Side-chain replacements in a nanobody against an NTF2 family protein

The target is a nuclear transport factor 2 (NTF2) family protein from Actinomycetes, possibly a single domain of it: MTDGAASGIARRAMTAVEHGARDEWIGLFSSSATLEDPVDGTARRAGTVAIAEFWDTGIAMFETVRFDVHRIHEAPGEALVLADVSVSAPGGAAARYDAAIHYRIDDDGGISSLRAFWDLPAMLAQLAGE

The starting binder is a nanobody of 116 residues: EVQLVESGGGQVETGGSLRLSCQASGSDLSFYLMAWFRQRPGKEREFVATILKDGSFMTYGSSVKGRFTISRDNAKSTVYLQMNSLKPEDTAVYYCYAFSNTDNSWGQGTQVTVSS

Here is the predicted structure of the unmutated complex.
Amino acid sequence: MTDGAASGIARRAMTAVEHGARDEWIGLFSSSATLEDPVDGTARRAGTVAIAEFWDTGIAMFETVRFDVHRIHEAPGEALVLADVSVSAPGGAAARYDAAIHYRIDDDGGISSLRAFWDLPAMLAQLAGE
Amino acid sequence: EVQLVESGGGQVETGGSLRLSCQASGSDLSFYLMAWFRQRPGKEREFVATILKDGSFMTYGSSVKGRFTISRDNAKSTVYLQMNSLKPEDTAVYYCYAFSNTDNSWGQGTQVTVSS
């Protein structure tokens, strides 16, 4: 499989999350980027500070995050990742969920928009042992 | 381990409002994602709302979106659920839930009854 520029940036973003590489991950975003994770129509972060806060209050809650990528659909400046995401916490809480993650890449190679589609209520039920 | 106690439940007329509180102790609430779930009579427990540690993102179940608002006051170790435009279908036991990278916990629940 030949990766294009958008696929490559999407893979770098996911790898940074898997490695806990906070500053590397933040650095992949353009300064005016937006993030919706999960997309629900009311929760949108914009700009470097808000995106860093998403890492600190969301991603960092988990000891591990792993992406099992099934496919990447690519168009010029865009990548749509279809993956299973597995998360765990030190107390043994864990969840696995299906996600579609859309990346839009600007002309300078930065992520201008990240939109992740997945079922947060279902993930929370798994973490709670339901 | 964080301990959670819900309060503010009771009986209210259709169209009315209630505000639920969830008081945390035993740990600093600012380390936790907080959520509300409910269990309606004869149904499984279902998601109502969640709020991240810093209060900047909230997500709602489809049946309550636009009517319920979750908020948090970390200095008071409290999470709130403002419930407006209540319907008989909102009758349930409401549970507070806390999650962090070290532990998770449920409250014991508070009953909400919406009369016609």

The site on the target includes a helical stretch from Glu53 to Met61 and another from Leu120 to Ala128. Loop residues such as Asp40 and Phe62 and strand residues such as Arg45 and Ala89 complete it. Nanobody positions are numbered sequentially, without an antibody numbering scheme. All structures, and all judgments of whether binding rises, falls or holds, come from computation rather than measurement. Each step modifies the best design so far, called the template. The first template is the starting nanobody, which cannot be placed on the target with confidence.

Step 1 combines D54N in CDR2 with Y97S in CDR3, neither of which has known contacts to lose. Given these replacements, the nanobody will likely bind the target worse. One removes a negative charge and the other an aromatic ring, but the variant has no reliable pose to show which matters.

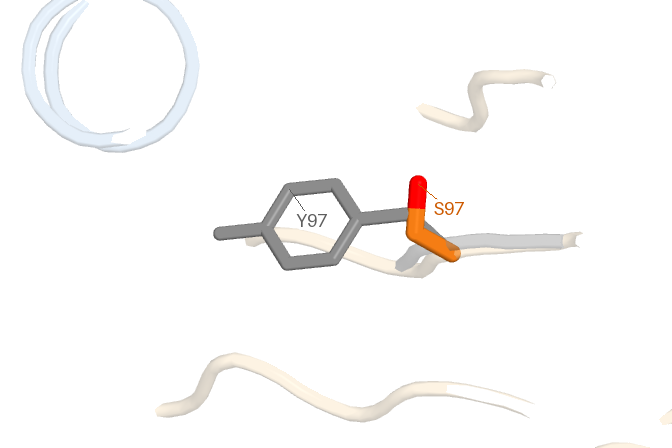
Y97S, with the old binder laid onto the new pose, the old side chain gray and the new one orange; target residues, blue in these close-ups, are too distant to be drawn. The close-ups each come from a single predicted structure, whose polar contacts are dashed; the text goes by what most predictions agree on, which may be fewer bonds.

Step 2 pairs S56V in CDR2 with Y97H, again at residues with no established partners. The binder bearing both is predicted to stick less well than the template. Histidine preserves a ring, though a smaller and more polar one, while valine trades a hydroxyl for hydrophobic bulk. Their effects cannot be separated, and the pose remains uncertain.

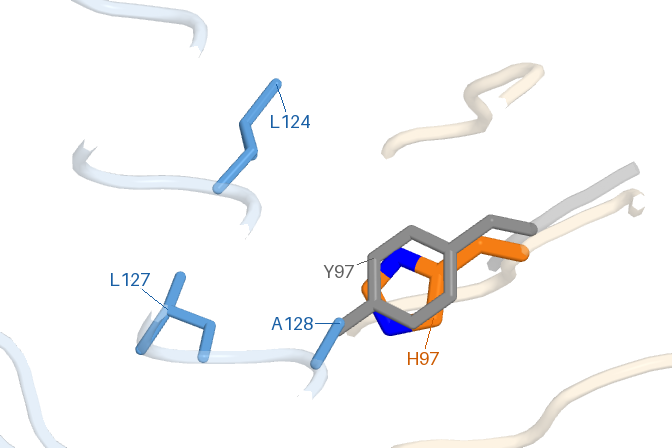
Y97H with target residues Leu124, Leu127 and Ala128.

Step 3 makes F99R in CDR3, where the phenylalanine has no assignable contacts. With arginine in place, modelled binding is weaker. No dependable pose emerges, but since this replacement comes alone, it suggests that a nonpolar ring suits the position better than a flexible, charged chain.

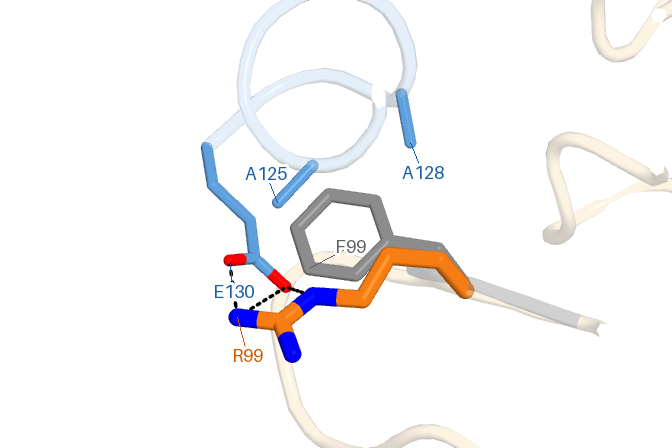
F99R, with the old binder laid onto the new pose, and target residues Ala125, Ala128 and Glu130.

Step 4 makes F57S in CDR2, at another ring with unknown partners. Variant and template are predicted to bind about equally. The nanobody still has no settled position, so this says little about the ring's value in a defined interface.

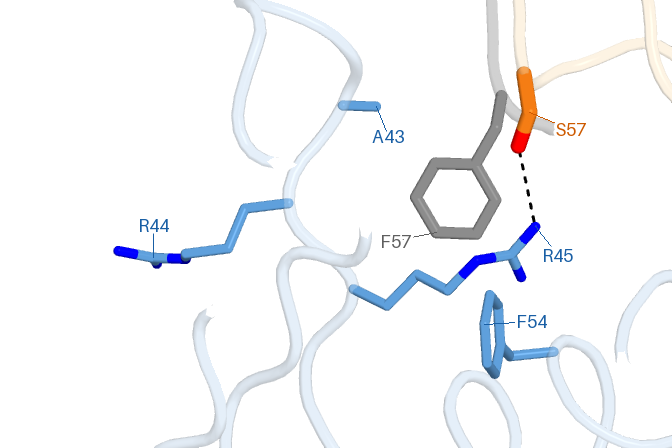
F57S with target residues Ala43, Arg44, Arg45 and Phe54.

Step 5 combines D54E with Y97R, both at residues whose contacts remain undefined. Computed binding drops. Glutamate keeps the negative charge on a longer chain, and arginine puts a positive charge in place of a ring. With no trustworthy pose, neither can be singled out.

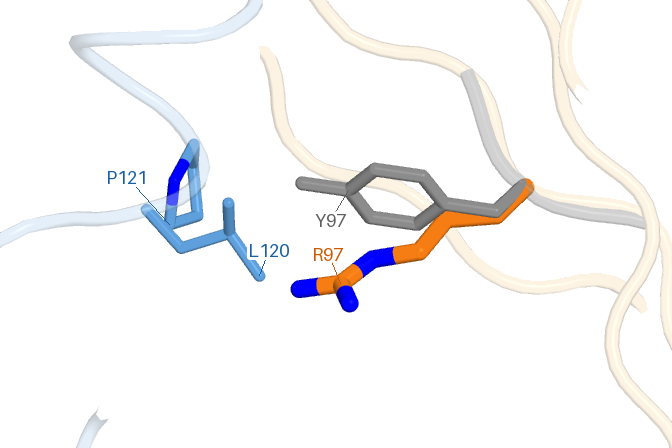
Y97R, with the old binder laid onto the new pose, and target residues Leu120 and Pro121.

Step 6 makes M58I in CDR2, where the methionine has no known partner. The nanobody is expected to bind much as before. The isoleucine only grazes target Thr42, so exchanging these similarly sized hydrophobic chains probably buries little new surface.

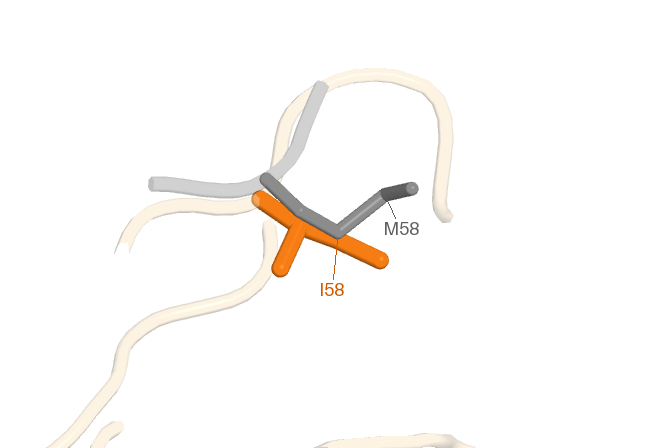
M58I, with no target residue close enough to be drawn.

Step 7 joins F57N and T59P in CDR2, with no prior contacts available for comparison. Binding will likely be no different. Asn57 brushes target Thr42, and Pro59 lightly touches target Asp40, Leu120 and Pro121. These contacts seem too marginal to help.

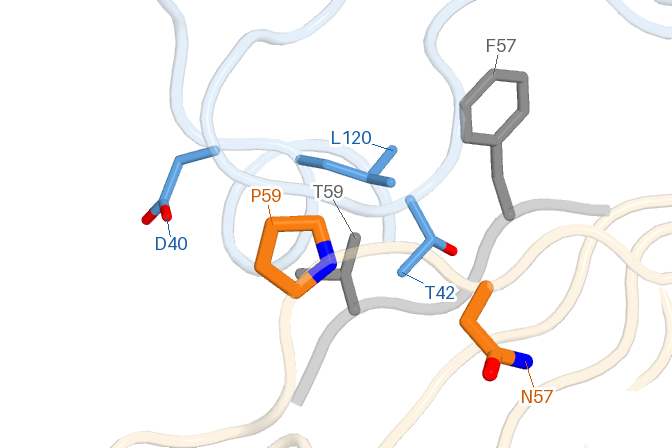
F57N and T59P, with the old binder laid onto the new pose, and target residues Asp40, Thr42 and Leu120.

Step 8 makes F99Y and S100A, neighbors in CDR3 whose partners are unresolved. The variant is predicted to hold the target less well than the template. In effect a hydroxyl moves from one side chain to the next, but there is no firm pose to explain the loss or assign it to either.

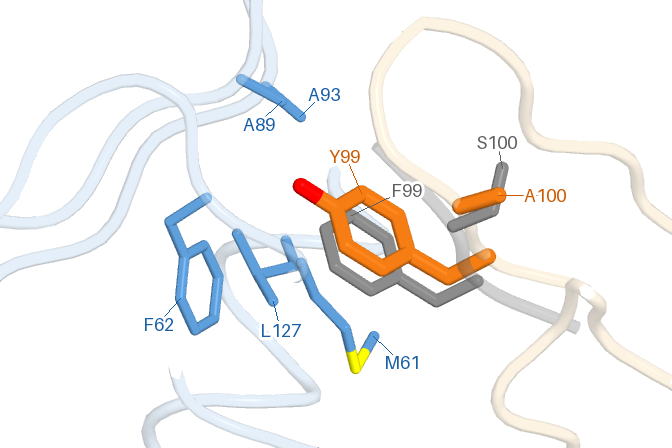
F99Y and S100A with target residues Met61, Phe62, Ala89, Ala93 and Leu127.

Step 9 makes L52I in CDR2, where the leucine has no defined contacts. With this isomer in place, computed binding is about the same. Ile52 just reaches target Arg45, and moving the branch point apparently adds nothing useful. None of the replacements so far is carried forward.

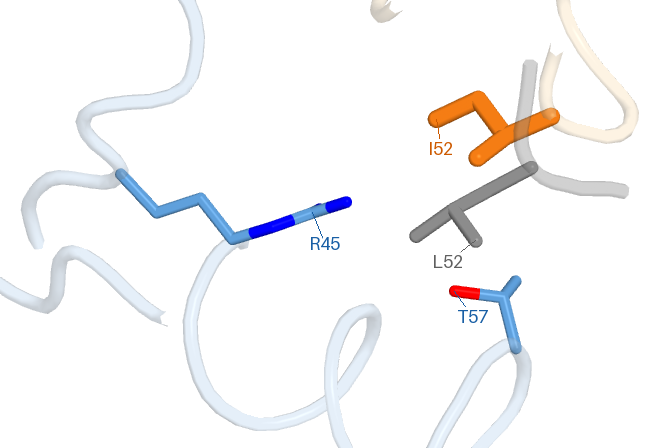
L52I with target residues Arg45 and Thr57.

Step 10 makes N101R in CDR3, replacing an asparagine with no established contacts. The variant is predicted to bind more tightly, and it becomes the template. Arg101 forms hydrogen bonds to the backbone of target Ala60 and Phe62 and lies against Met61. Backbone carbonyls near the end of a helix often lack partners, and arginine offers several donors on a long arm whose hydrocarbon portion can cover a methionine. That combination plausibly anchors the nanobody, which now has a defined pose.

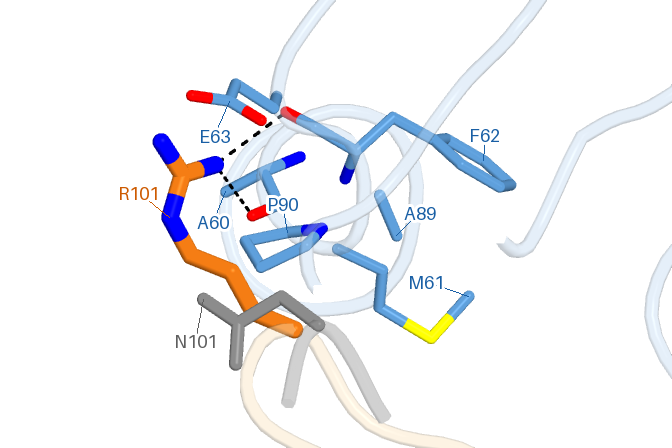
N101R with target residues Ala60, Met61, Phe62, Glu63, Ala89 and Pro90.

Step 11 combines L52F and S56I. In the new template, Leu52 makes only glancing contact with target Arg45, while Ser56 forms a hydrogen bond to it. Predicted binding rises, and both replacements are carried forward. Phe52 rests on target Leu120, and Ile56 skims target Ala43 and Glu53. Arg45 loses the serine but gains a salt bridge with binder Asp54, and binder Thr59 gains a hydrogen bond to target Asp40. The larger ring may reach hydrophobic surface that leucine misses, and the new polar contacts may contribute, but the credit belongs to the pair.

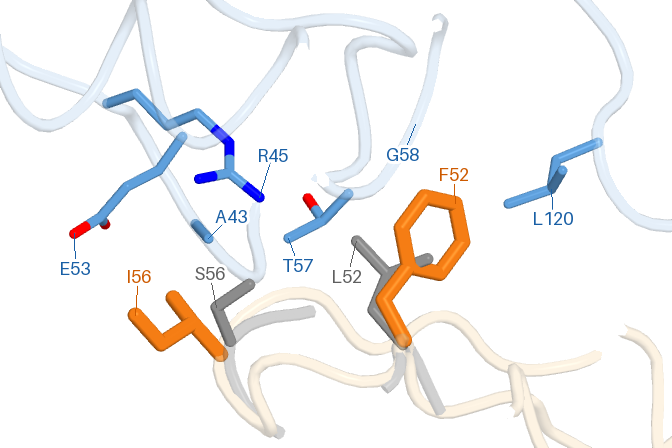
L52F and S56I with target residues Ala43, Arg45, Glu53, Thr57, Gly58 and Leu120.

Step 12 makes Y97I, replacing a tyrosine that lies against target Ala128. The nanobody is expected to bind less readily, so the template stands. Ile97 keeps no steady contact with the target. Binder Phe99 shifts from target Phe62 toward Leu124 and Ala128, and binder Asp54 comes close to the like charge of target Glu53. The Thr59 hydrogen bond disappears, as does packing between the nanobody's own Arg45 and target Glu130. Tyrosine's long, flat side chain may help seat the whole binder. The serine, histidine and arginine variants at this position fit that reading, although each carries a second replacement.

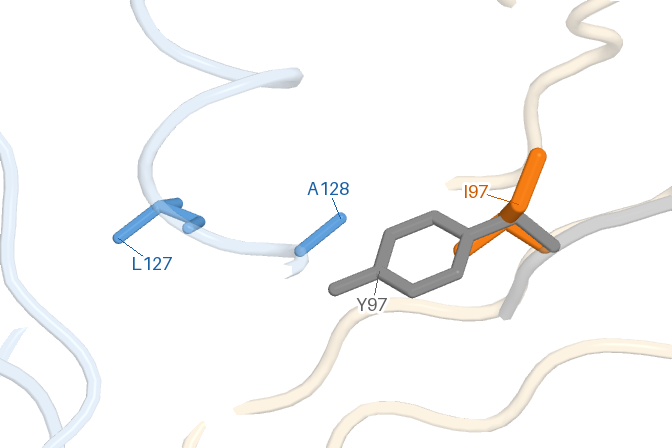
Y97I with target residues Leu127 and Ala128.

Step 13 combines L33F in CDR1 with F99L. Leu33 contacts target Met61 and Leu124, and Phe99 nestles among target Met61, Phe62, Ala89 and Leu127. Given this exchange, the nanobody will likely bind far worse, and it is set aside. Each new side chain retains only Met61, and the Thr59 hydrogen bond is lost. The amino acid composition is unchanged, which suggests that this hydrophobic patch selects for shape at each position. The loss cannot be divided between the two replacements.

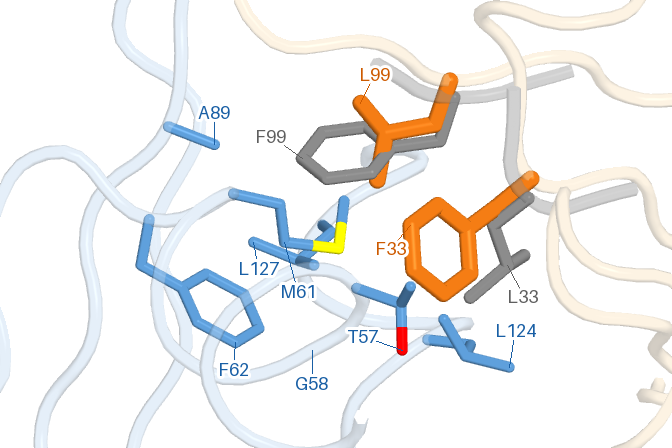
F99L and L33F with target residues Thr57, Gly58, Met61, Phe62, Ala89, Leu124 and Leu127.

Step 14 makes D54T, replacing the aspartate that pairs with target Arg45 and packs against target Thr57. The variant is predicted to stick less well and is not retained. Thr54 is neutral and only brushes target Glu53 and Thr57. Losing both charge and fit is the likely cause. The earlier asparagine and glutamate variants are consistent with a preference for aspartate itself, but both also alter Tyr97.

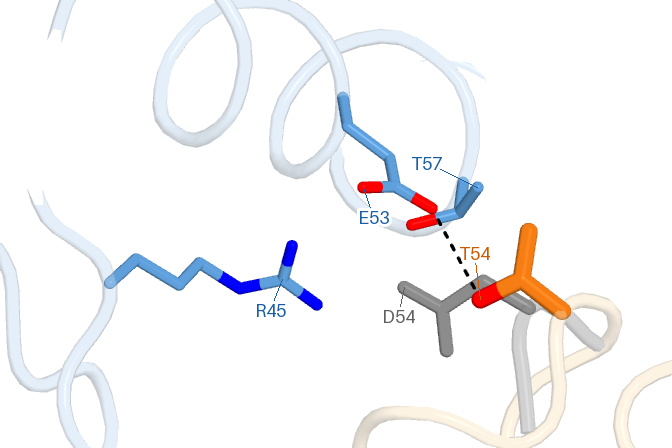
D54T with target residues Arg45, Glu53 and Thr57.

Step 15 makes I56M, where the isoleucine lightly touches target Ala43 and Glu53. With methionine in place, modelled binding is about the same, and isoleucine stays. Met56 finds no lasting partner, and the Asp54 salt bridge to target Arg45 disappears. The contacts do not explain why this costs so little, and the result cautions against attributing the previous step's loss to the salt bridge alone.

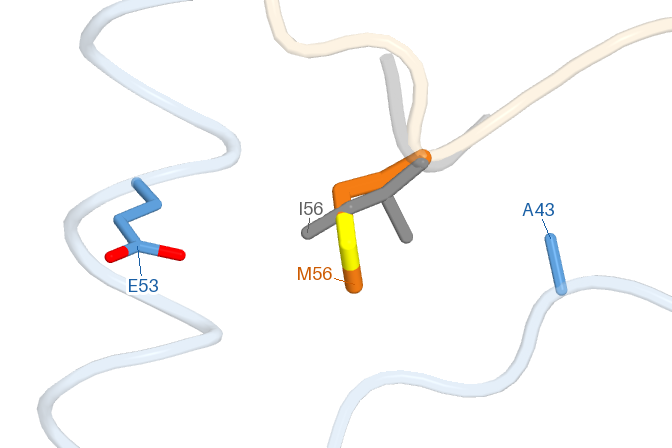
I56M with target residues Ala43 and Glu53.

Step 16 makes K53G in CDR2, removing a lysine that leans on target Thr57. The variant is predicted to bind more tightly than the template and takes its place. Gly53 hardly touches Thr57, but its neighbors gain packing: binder Phe52 with target Phe54, binder Asp54 with target Glu53, and binder Ile56 with target Ala43. Framework Phe37 loses its contact with target Ala125. Removing a long side chain and freeing the backbone may let CDR2 settle closer to the target.

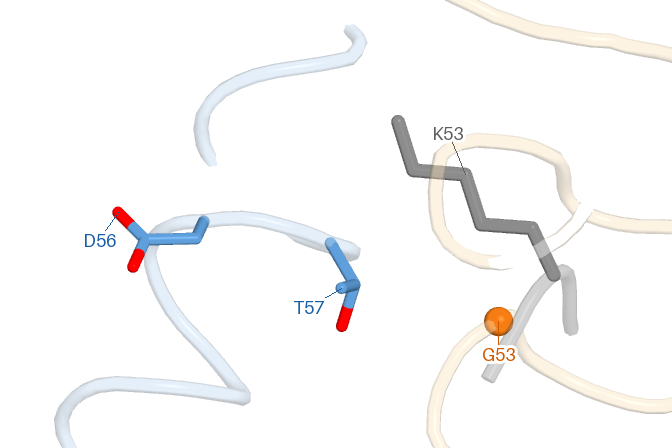
K53G with target residues Asp56 and Thr57.

The best design overall carries L52F, K53G, S56I and N101R: EVQLVESGGGQVETGGSLRLSCQASGSDLSFYLMAWFRQRPGKEREFVATIFGDGIFMTYGSSVKGRFTISRDNAKSTVYLQMNSLKPEDTAVYYCYAFSRTDNSWGQGTQVTVSS

It is predicted to bind far better than the starting nanobody, although its modelled interface is only moderately confident.

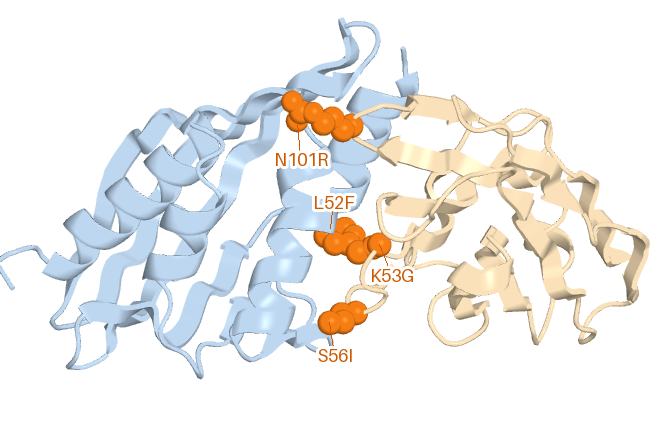
The whole final complex, with the target pale blue, the binder pale orange and the side chains that differ from the start as orange spheres.

Against this target, the predictions favor a shape-matched hydrophobic center with polar anchors at its edges. In the center, binder Phe99 covers target Met61, Phe62, Ala89 and Leu127, while Leu33 meets Met61, Leu120 and Leu124. Binder Tyr97 and Trp106 rest on target Ala128, Thr50 on Leu124, and Phe47 and Thr59 on Pro121.

At one edge, the predictions favor a long hydrogen-bond donor, Arg101, which engages the target backbone from Ala60 to Phe62. Binder Asn104 adds a bond to the backbone of target Leu127. At the other edge, they favor aspartate at binder position 54 facing target Arg45, glycine at 53, and a ring at 52 against target Phe54 and Leu120, introduced together with isoleucine at 56. Binder Phe57 packs against target Pro38, Asp40, Ala43 and Leu120, though its replacements, made before a pose emerged, leave its importance open.

The changes to avoid, on these predictions, are replacing Tyr97, putting a positive charge at 99, exchanging the leucine and phenylalanine at 33 and 99, substituting threonine for Asp54, and keeping the long lysine at 53.